# Designing a minibinder for N-acetyltransferase GCN5

Our target is N-acetyltransferase GCN5 from Streptococcus pseudoporcinus.

Target sequence: MGHVTVFAEDADKTEGSFACMVVIRELDSSEVDRVAEIWLKMNKITHDYIDSSFWDKNLAEVRSQFLESEIYVAVDKQNICGFIGLTGEFVAGLFVETHYQSKGIGKQLLNTAKHYHTHLDLHVYSANQKAIKFYLSQGFEIDSVGVDASTNQKEYLLSW

Starting binder: SEVERVRARHAERLARREEELQRADPNSPEGKRLAALNLADESEYYKEVARAAERGGEPYAEVRAQALRELFELLMRLGIQV

Predicted starting complex, target first:
């Protein structure tokens, strides 16, 4: 199953857009180490209260799962700068490298998922207000409110 | 089975963990420390289930796959950054 980028041609013809000019495409199996590196680095920065060895210990399993998952990458001149991972209709994760954030890459990744899915769900912690505002701006709605038993953090189930 | 024993041990740990977590403010340093410990415990649990299922052979193939999916989703959810 080939997912082709919509955004490379749109980027060439878009006027007045804030979107970064990236290509969105499916992950190639040779690129698994690169997306795993993004996953590792971003989690170590974001969750500095968690021992960094936790992430190192889980790297092999994440790498293995990337090969079996629906993943699209954002590519800036052959440099992967972000990715979205799905399990069925569930957005498992959406990562954009720090210096590429707030340039519309998250939107481009999510739009690719929307091209191939008629419905999407995800969880987001209530404390992550930036992500909540992003998903609401992308047409997601709050479906329910709960508590993640793993962390005791309040979370929303968002649905598109 | 080995899978069943792993699951039974986790159920006991889950009950204790939920009591500890409910007593702490999740946004406090103590709440965050408890969450980090619980995440470590859960990730090891899913790996333990997967290993036990692998040793159990073909009848447990779906159990193994499910444990690895749960682990993946747990690890990916924490890093949503846009």

Every structure and binding outcome here is a prediction, with no measured affinity behind it.

## Round 1

We begin with P26→S/K47→R on the binder. P26, in a loop, grazes target T151, N152 and Q153; K47, in helix 2, hydrogen-bonds to target N58. Predicted binding is about level with the reference, our best design so far, which stays.

S26 hydrogen-bonds to the target's N152 backbone, while R47 trades N58 for the like-charged K57. Gain and loss may cancel.

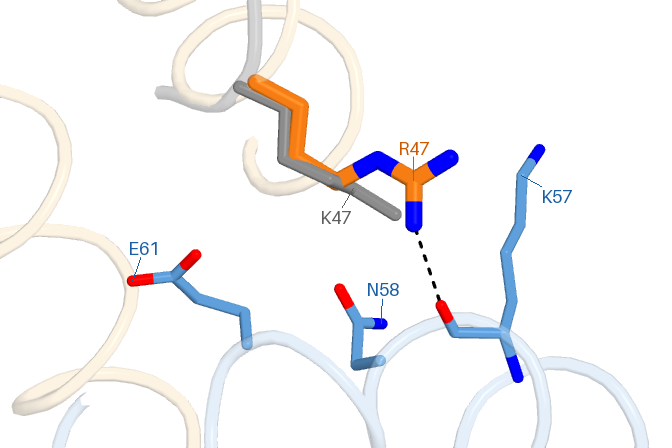
K47→R near target K57, N58 and E61, with the old side chain gray, the new one orange and target residues blue. The close-ups each come from a single predicted structure, whose polar contacts are dashed; only those that persist from model to model count as bonds in the text.

## Round 2

Next comes R9→E/A24→V. Binder R9, in helix 1, has no lasting target contact, and loop residue A24 brushes target N152. The variant roughly ties the reference on predicted affinity and is set aside.

Neither new residue engages the target steadily, which probably explains the indifference.

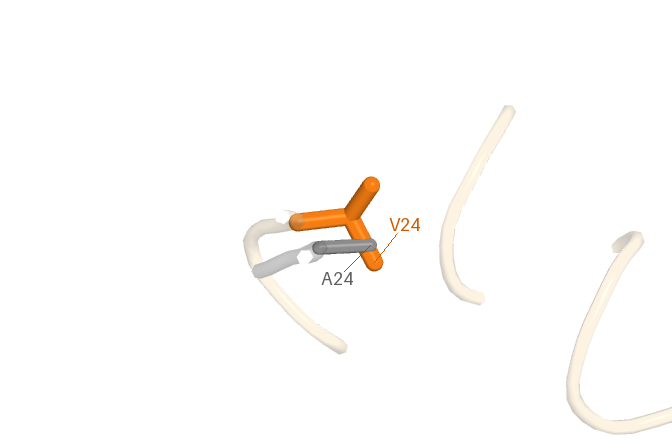
A24→V, with no target residue close enough to draw.

## Round 3

Now take L21→V/L71→I. Binder L21, in helix 1, rests against target T151 and N152, with a backbone hydrogen bond to N152. L71, in helix 3, leans on target E61. These substitutions leave the predicted hold looser, so we keep the reference.

V21 loses T151 and the hydrogen bond, and I71 hardly reaches E61. Either could contribute.

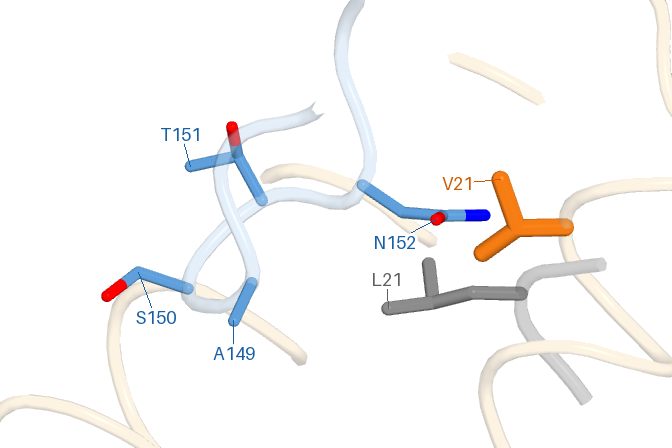
L21→V beside target A149, S150, T151 and N152.

## Round 4

In L21→I/L75→I, binder L21 again starts against target T151 and N152. L75, in helix 3, nestles among target W39, F54, N58 and V62. Predicted binding is essentially flat, and the reference stands.

I21 keeps the bond to N152. I75 exchanges F54 for W55 within the same largely hydrophobic patch, which seems to accept either isomer.

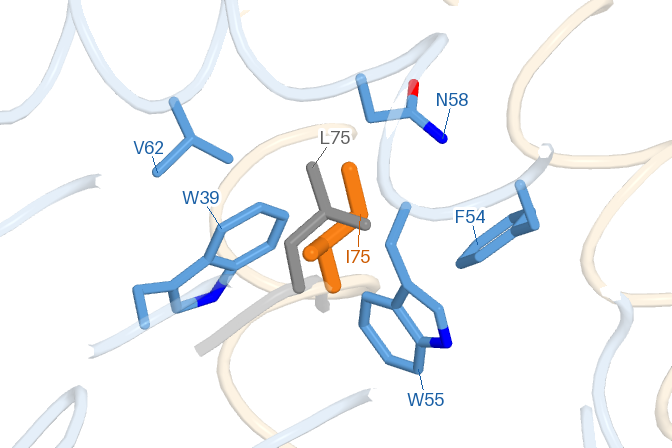
L75→I among target W39, F54, W55, N58 and V62.

## Round 5

Consider N38→M/M76→F. Binder N38, in helix 2, skims target S150; M76, in helix 3, sits against target F66, F83, A92, G93 and F95. This variant loses to the reference on predicted affinity and is dropped.

M38 meets S150 and T151, and F76 adds W39, but binder L75 loses W39 and binder A36 loses I50. The rigid ring may crowd its neighbors, though we cannot separate the substitutions.

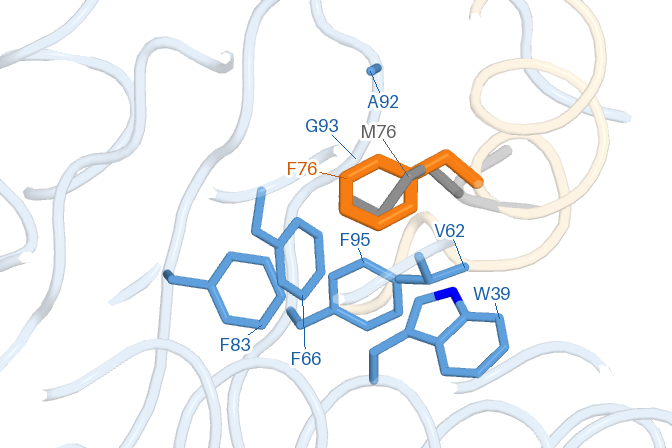
M76→F among target W39, F66, F83, A92, G93 and F95.

## Round 6

L71→E/L75→A/R77→Y alters the binder's helix 3. L71 touches target E61, L75 fills the patch by target W39, and R77 forms salt bridges with target D148 and E155. The predicted hold becomes far looser, and we discard the variant.

The binder cannot be placed reliably. Lost hydrophobic bulk, lost salt bridges and an acid near E61 are all plausible causes.

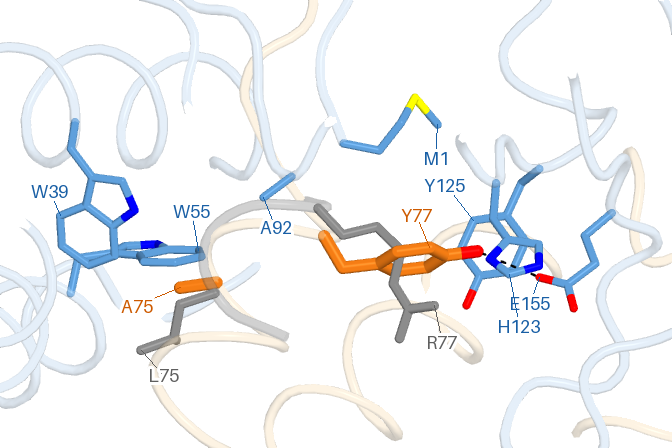
R77→Y and L75→A, with target W39, W55, H123, Y125 and E155.

## Round 7

With L21→V/A35→S, we change binder residues that both touch target T151, from helices 1 and 2. Predicted binding hardly moves, so the reference remains.

V21 contacts only N152, and S35 brushes Y49, T151 and Q153. Since valine is tolerated here, suspicion for round 3 shifts toward L71→I, without proof.

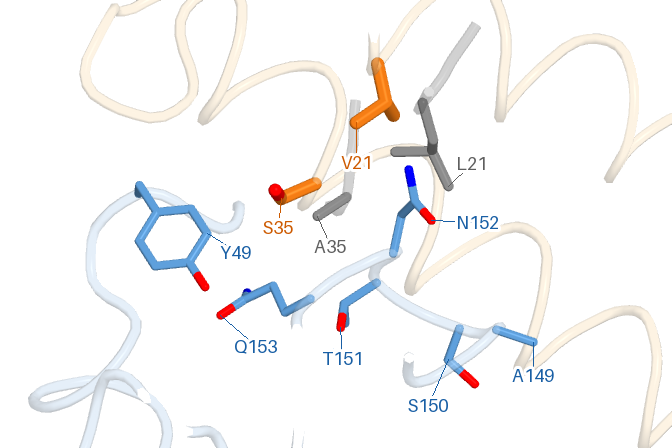
A35→S and L21→V near target Y49, S150, T151, N152 and Q153.

## Round 8

F72→Y/L78→I returns us to helix 3. Binder F72 lies against target Q65, F66, S69 and T87, and L78 against target H47, W55 and Y125. Computed affinity comes out about even with the reference, which we retain.

Y72 hydrogen-bonds to S69, and I78 keeps W55 and Y125. These conservative swaps appear to preserve enough of the fit.

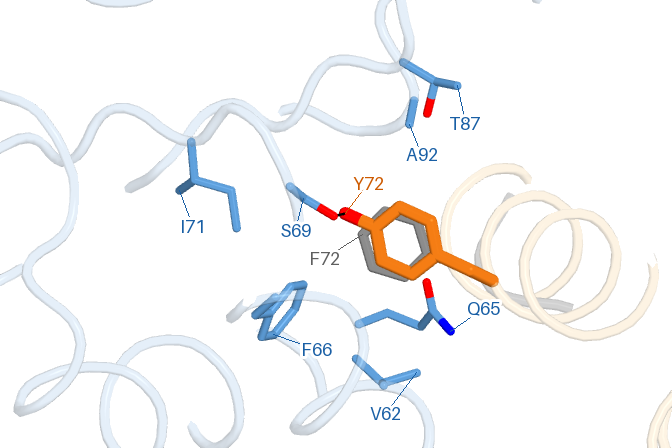
F72→Y beside target Q65, F66, S69 and T87.

## Round 9

Next is S43→V/L68→H/V82→S. Binder S43, in helix 2, touches target F54; L68, in helix 3, grazes target Q65; the terminal V82 contacts target L94 and F134. The modelled hold is looser than the reference's, and none is kept.

The binder shifts. H68 hydrogen-bonds to Q65, but V43 leaves F54 and S82 merely brushes N128. Lost hydrophobic contact may outweigh the new bond.

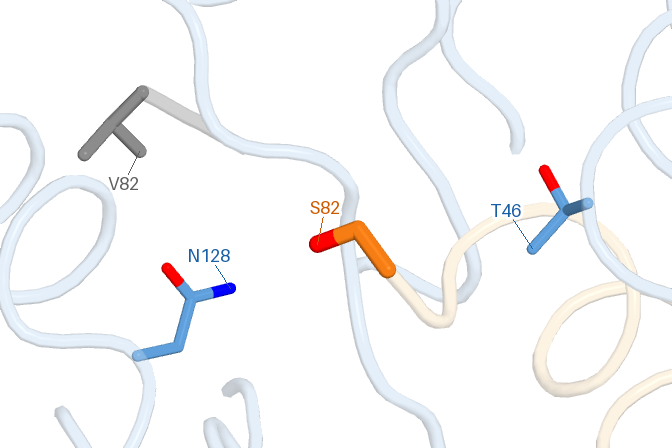
V82→S near target T46 and N128, with the old binder laid onto the new pose.

## Round 10

In A40→I/M76→D, binder A40 starts against target F54 from helix 2, and M76 against the target's F66, F83 and F95 rings. Predicted binding falls sharply, so the reference stays.

No dependable pose emerges. Aspartate may be costly near those rings and the target's acidic D148 and E155, or isoleucine may be too bulky at position 40.

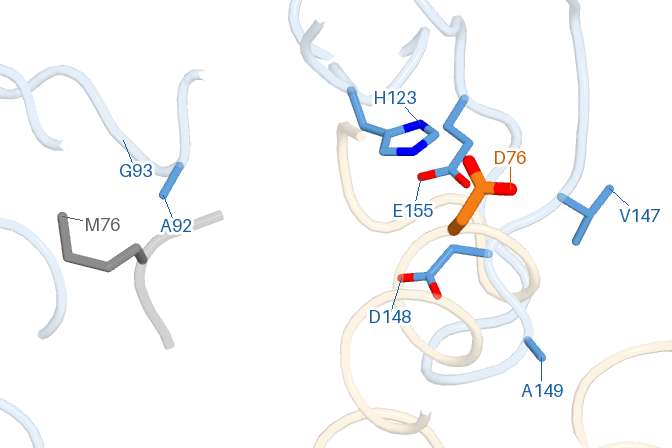
M76→D, laid onto the earlier design's pose, near target A92, G93, H123, D148 and E155.

## Round 11

Now L68→E/G79→S. Binder L68 only grazes target Q65, while G79, in the tail after helix 3, hydrogen-bonds through its backbone to target N43. The variant wins on predicted affinity and becomes the reference.

S79 hydrogen-bonds to N43 and also reaches F95. Binder E68 sits near the target's own E68, a like-charge pairing, so serine seems the likelier contributor, though it is not tested alone.

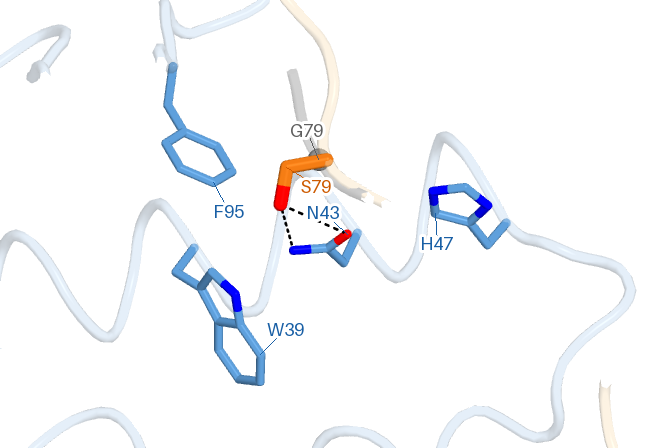
G79→S among target W39, N43, H47 and F95.

## Round 12

We try E68→Q/L75→W. Binder E68 faces that target glutamate, and L75 contacts target W39, F54, N58 and V62. The pair loosens the predicted hold and is not carried forward.

Q68 removes the like-charge pairing. W75 extends to E61 and Q65 but leaves F54, while binder L39, L71 and M76 each lose a partner. Tryptophan may be too large here.

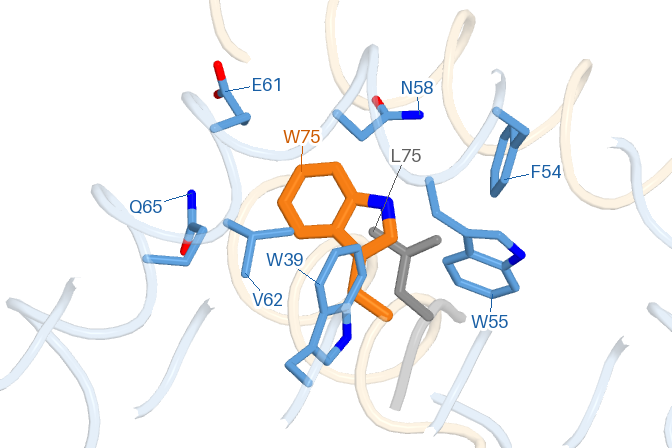
L75→W among target W39, F54, N58, E61, V62 and Q65.

## Round 13

For K47→R/Q81→N, binder K47 starts out hydrogen-bonded to target N58 and the K57 backbone, and touching E61. Q81, in the tail, contacts target A131. Predicted binding is much the same, leaving the reference in place.

R47 keeps the bond to N58, and N81 makes only glancing contacts. As in round 1, arginine seems an adequate stand-in.

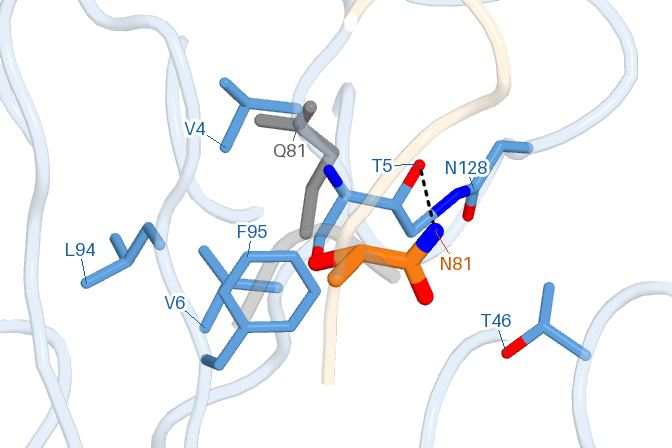
Q81→N near target T46, L94, F95 and N128.

## Round 14

N38→Y/L39→E changes neighbors in helix 2. Binder N38 now hydrogen-bonds to the target's S150 backbone, and L39 bridges target F54 and T151. Against the reference, the variant loses heavily on predicted affinity and is dropped.

Its placement is too uncertain to read contacts. A charge against F54 could be costly, as could tyrosine's bulk beside S150.

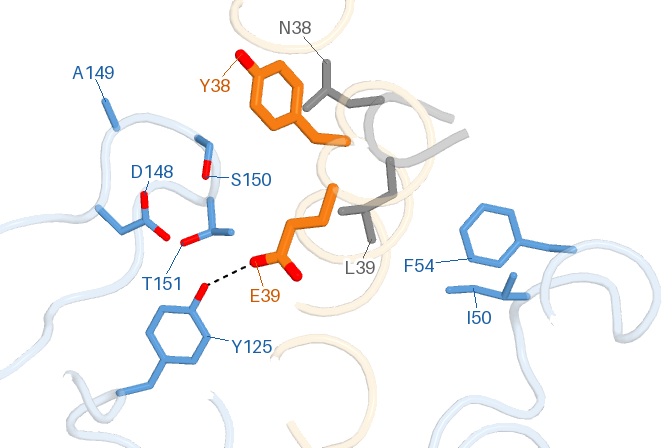
L39→E and N38→Y near target I50, F54, S150 and T151.

## Round 15

E42→K/G56→L is also in helix 2. Binder E42 hydrogen-bonds to target S150, while G56 has no stable target partner. The predicted hold tightens, and this is our new reference.

K42 still bonds to S150, and L56 stays clear of the target, so the contacts do not explain the gain. Lysine might suit the nearby target D148, or leucine might steady the helix.

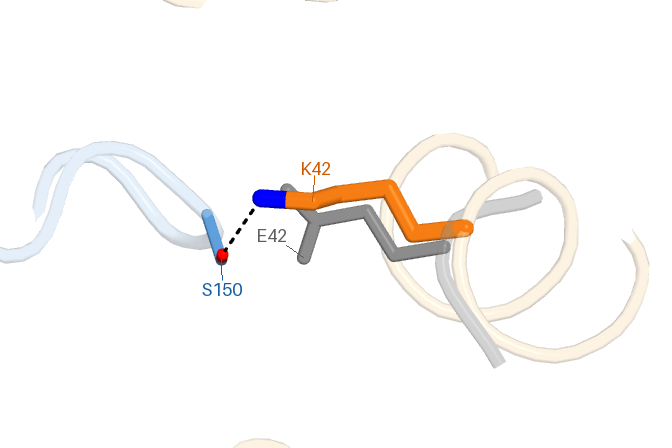
E42→K beside target S150.

## Round 16

Take F72→S/M76→N/I80→L. Binder F72 contacts target Q65 and F66, and M76 contacts target W39, F66 and A92. In the tail, I80 touches target G93 and Y135, with a backbone bond to N128. Predicted binding rises, and all three join the reference.

S72 hydrogen-bonds to Q65, N76 keeps only A92, and L80 moves to V124. Binder N27 gains a bond to Q153, and binder R77 settles against D148. Smaller side chains may let helix 3 seat differently, but no single substitution can take the credit.

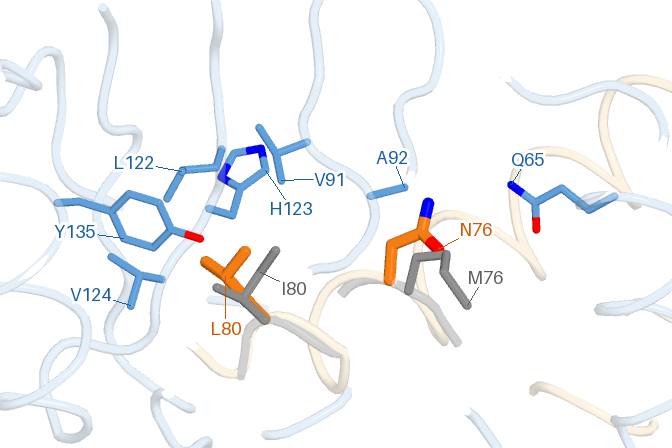
I80→L and M76→N near target Q65, A92, H123, V124 and Y135.

## Round 17

L80→T/Q81→L alters the tail, where binder L80 touches target V124 and Q81 brushes target T46, H47 and L94. The variant about matches the reference on predicted affinity and is not adopted.

T80 hydrogen-bonds to target G2, V4, H123 and Y135, and L81 meets T5, L94 and A131. These additions bring no clear gain, perhaps because chain ends are flexible.

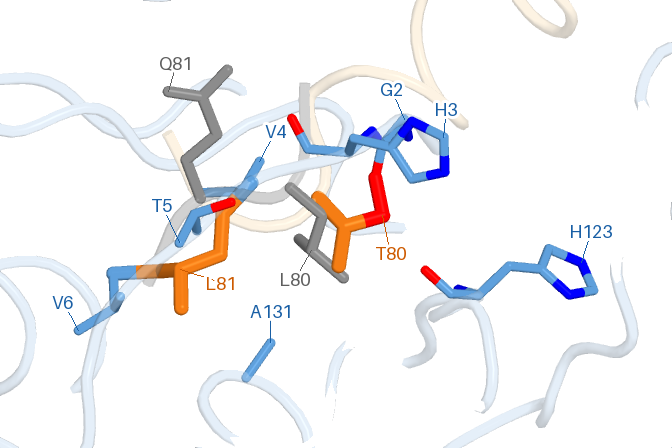
L80→T and Q81→L near target G2, V4, T5, H123 and A131.

## Round 18

In A35→V/S79→P, binder A35 starts against target T151 from helix 2, and S79 against target F95 from the tail. The predicted hold is much looser, so the reference stands.

The binder shifts: V35 keeps T151, P79 turns to T5, and binder A36 and L39 lose I50 and T151. Proline may distort the end of helix 3, or valine may crowd T151.

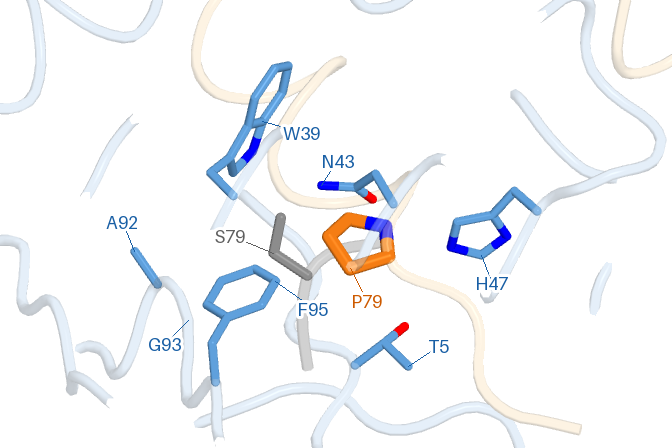
S79→P near target T5, W39, N43, H47 and F95.

## What the target wants

The best design comes from round 16 and is predicted to bind far better than the start. It carries E42→K, G56→L, L68→E, F72→S, M76→N, G79→S and I80→L.

Final binder: SEVERVRARHAERLARREEELQRADPNSPEGKRLAALNLADKSEYYKEVARAAERLGEPYAEVRAQAERELSELLNRLSLQV

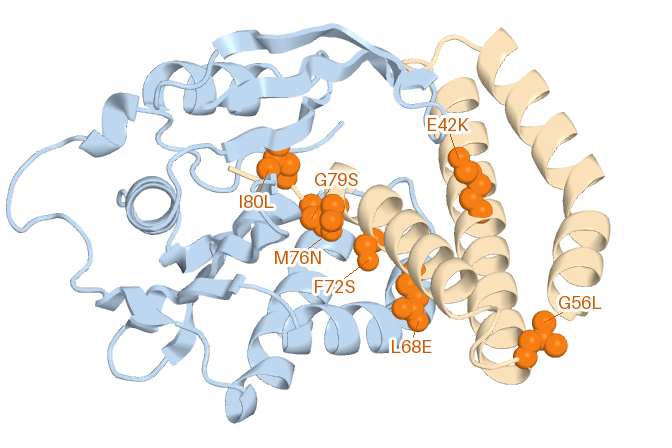
The final complex, with the target pale blue, the binder pale orange and side chains that differ from the start as orange spheres.

The predictions favor medium-sized aliphatic side chains at binder positions 39, 75 and 78, around target F54 and W55. They retain small residues at 35 and 36 against target T151 and I50, and leucine at 71 against target E61. In the tail, they favor serine at 79 by target F95, and aliphatic residues at 80 and 82 by V124 and L94.

Among polar contacts, the favored design pairs binder R77 with target E155, R51 with E61, K47 with N58, and N38 and K42 with S150. Small, neutral polar residues suit 72 and 76, at least alongside L80.

The predictions disfavor variants with acids at binder 39, 71 or 76, large rings at 75 or 76, proline at 79, or L75 and R77 removed together. Each came with other substitutions, so these warnings are inferences. Extra contacts alone do not guarantee better predicted binding.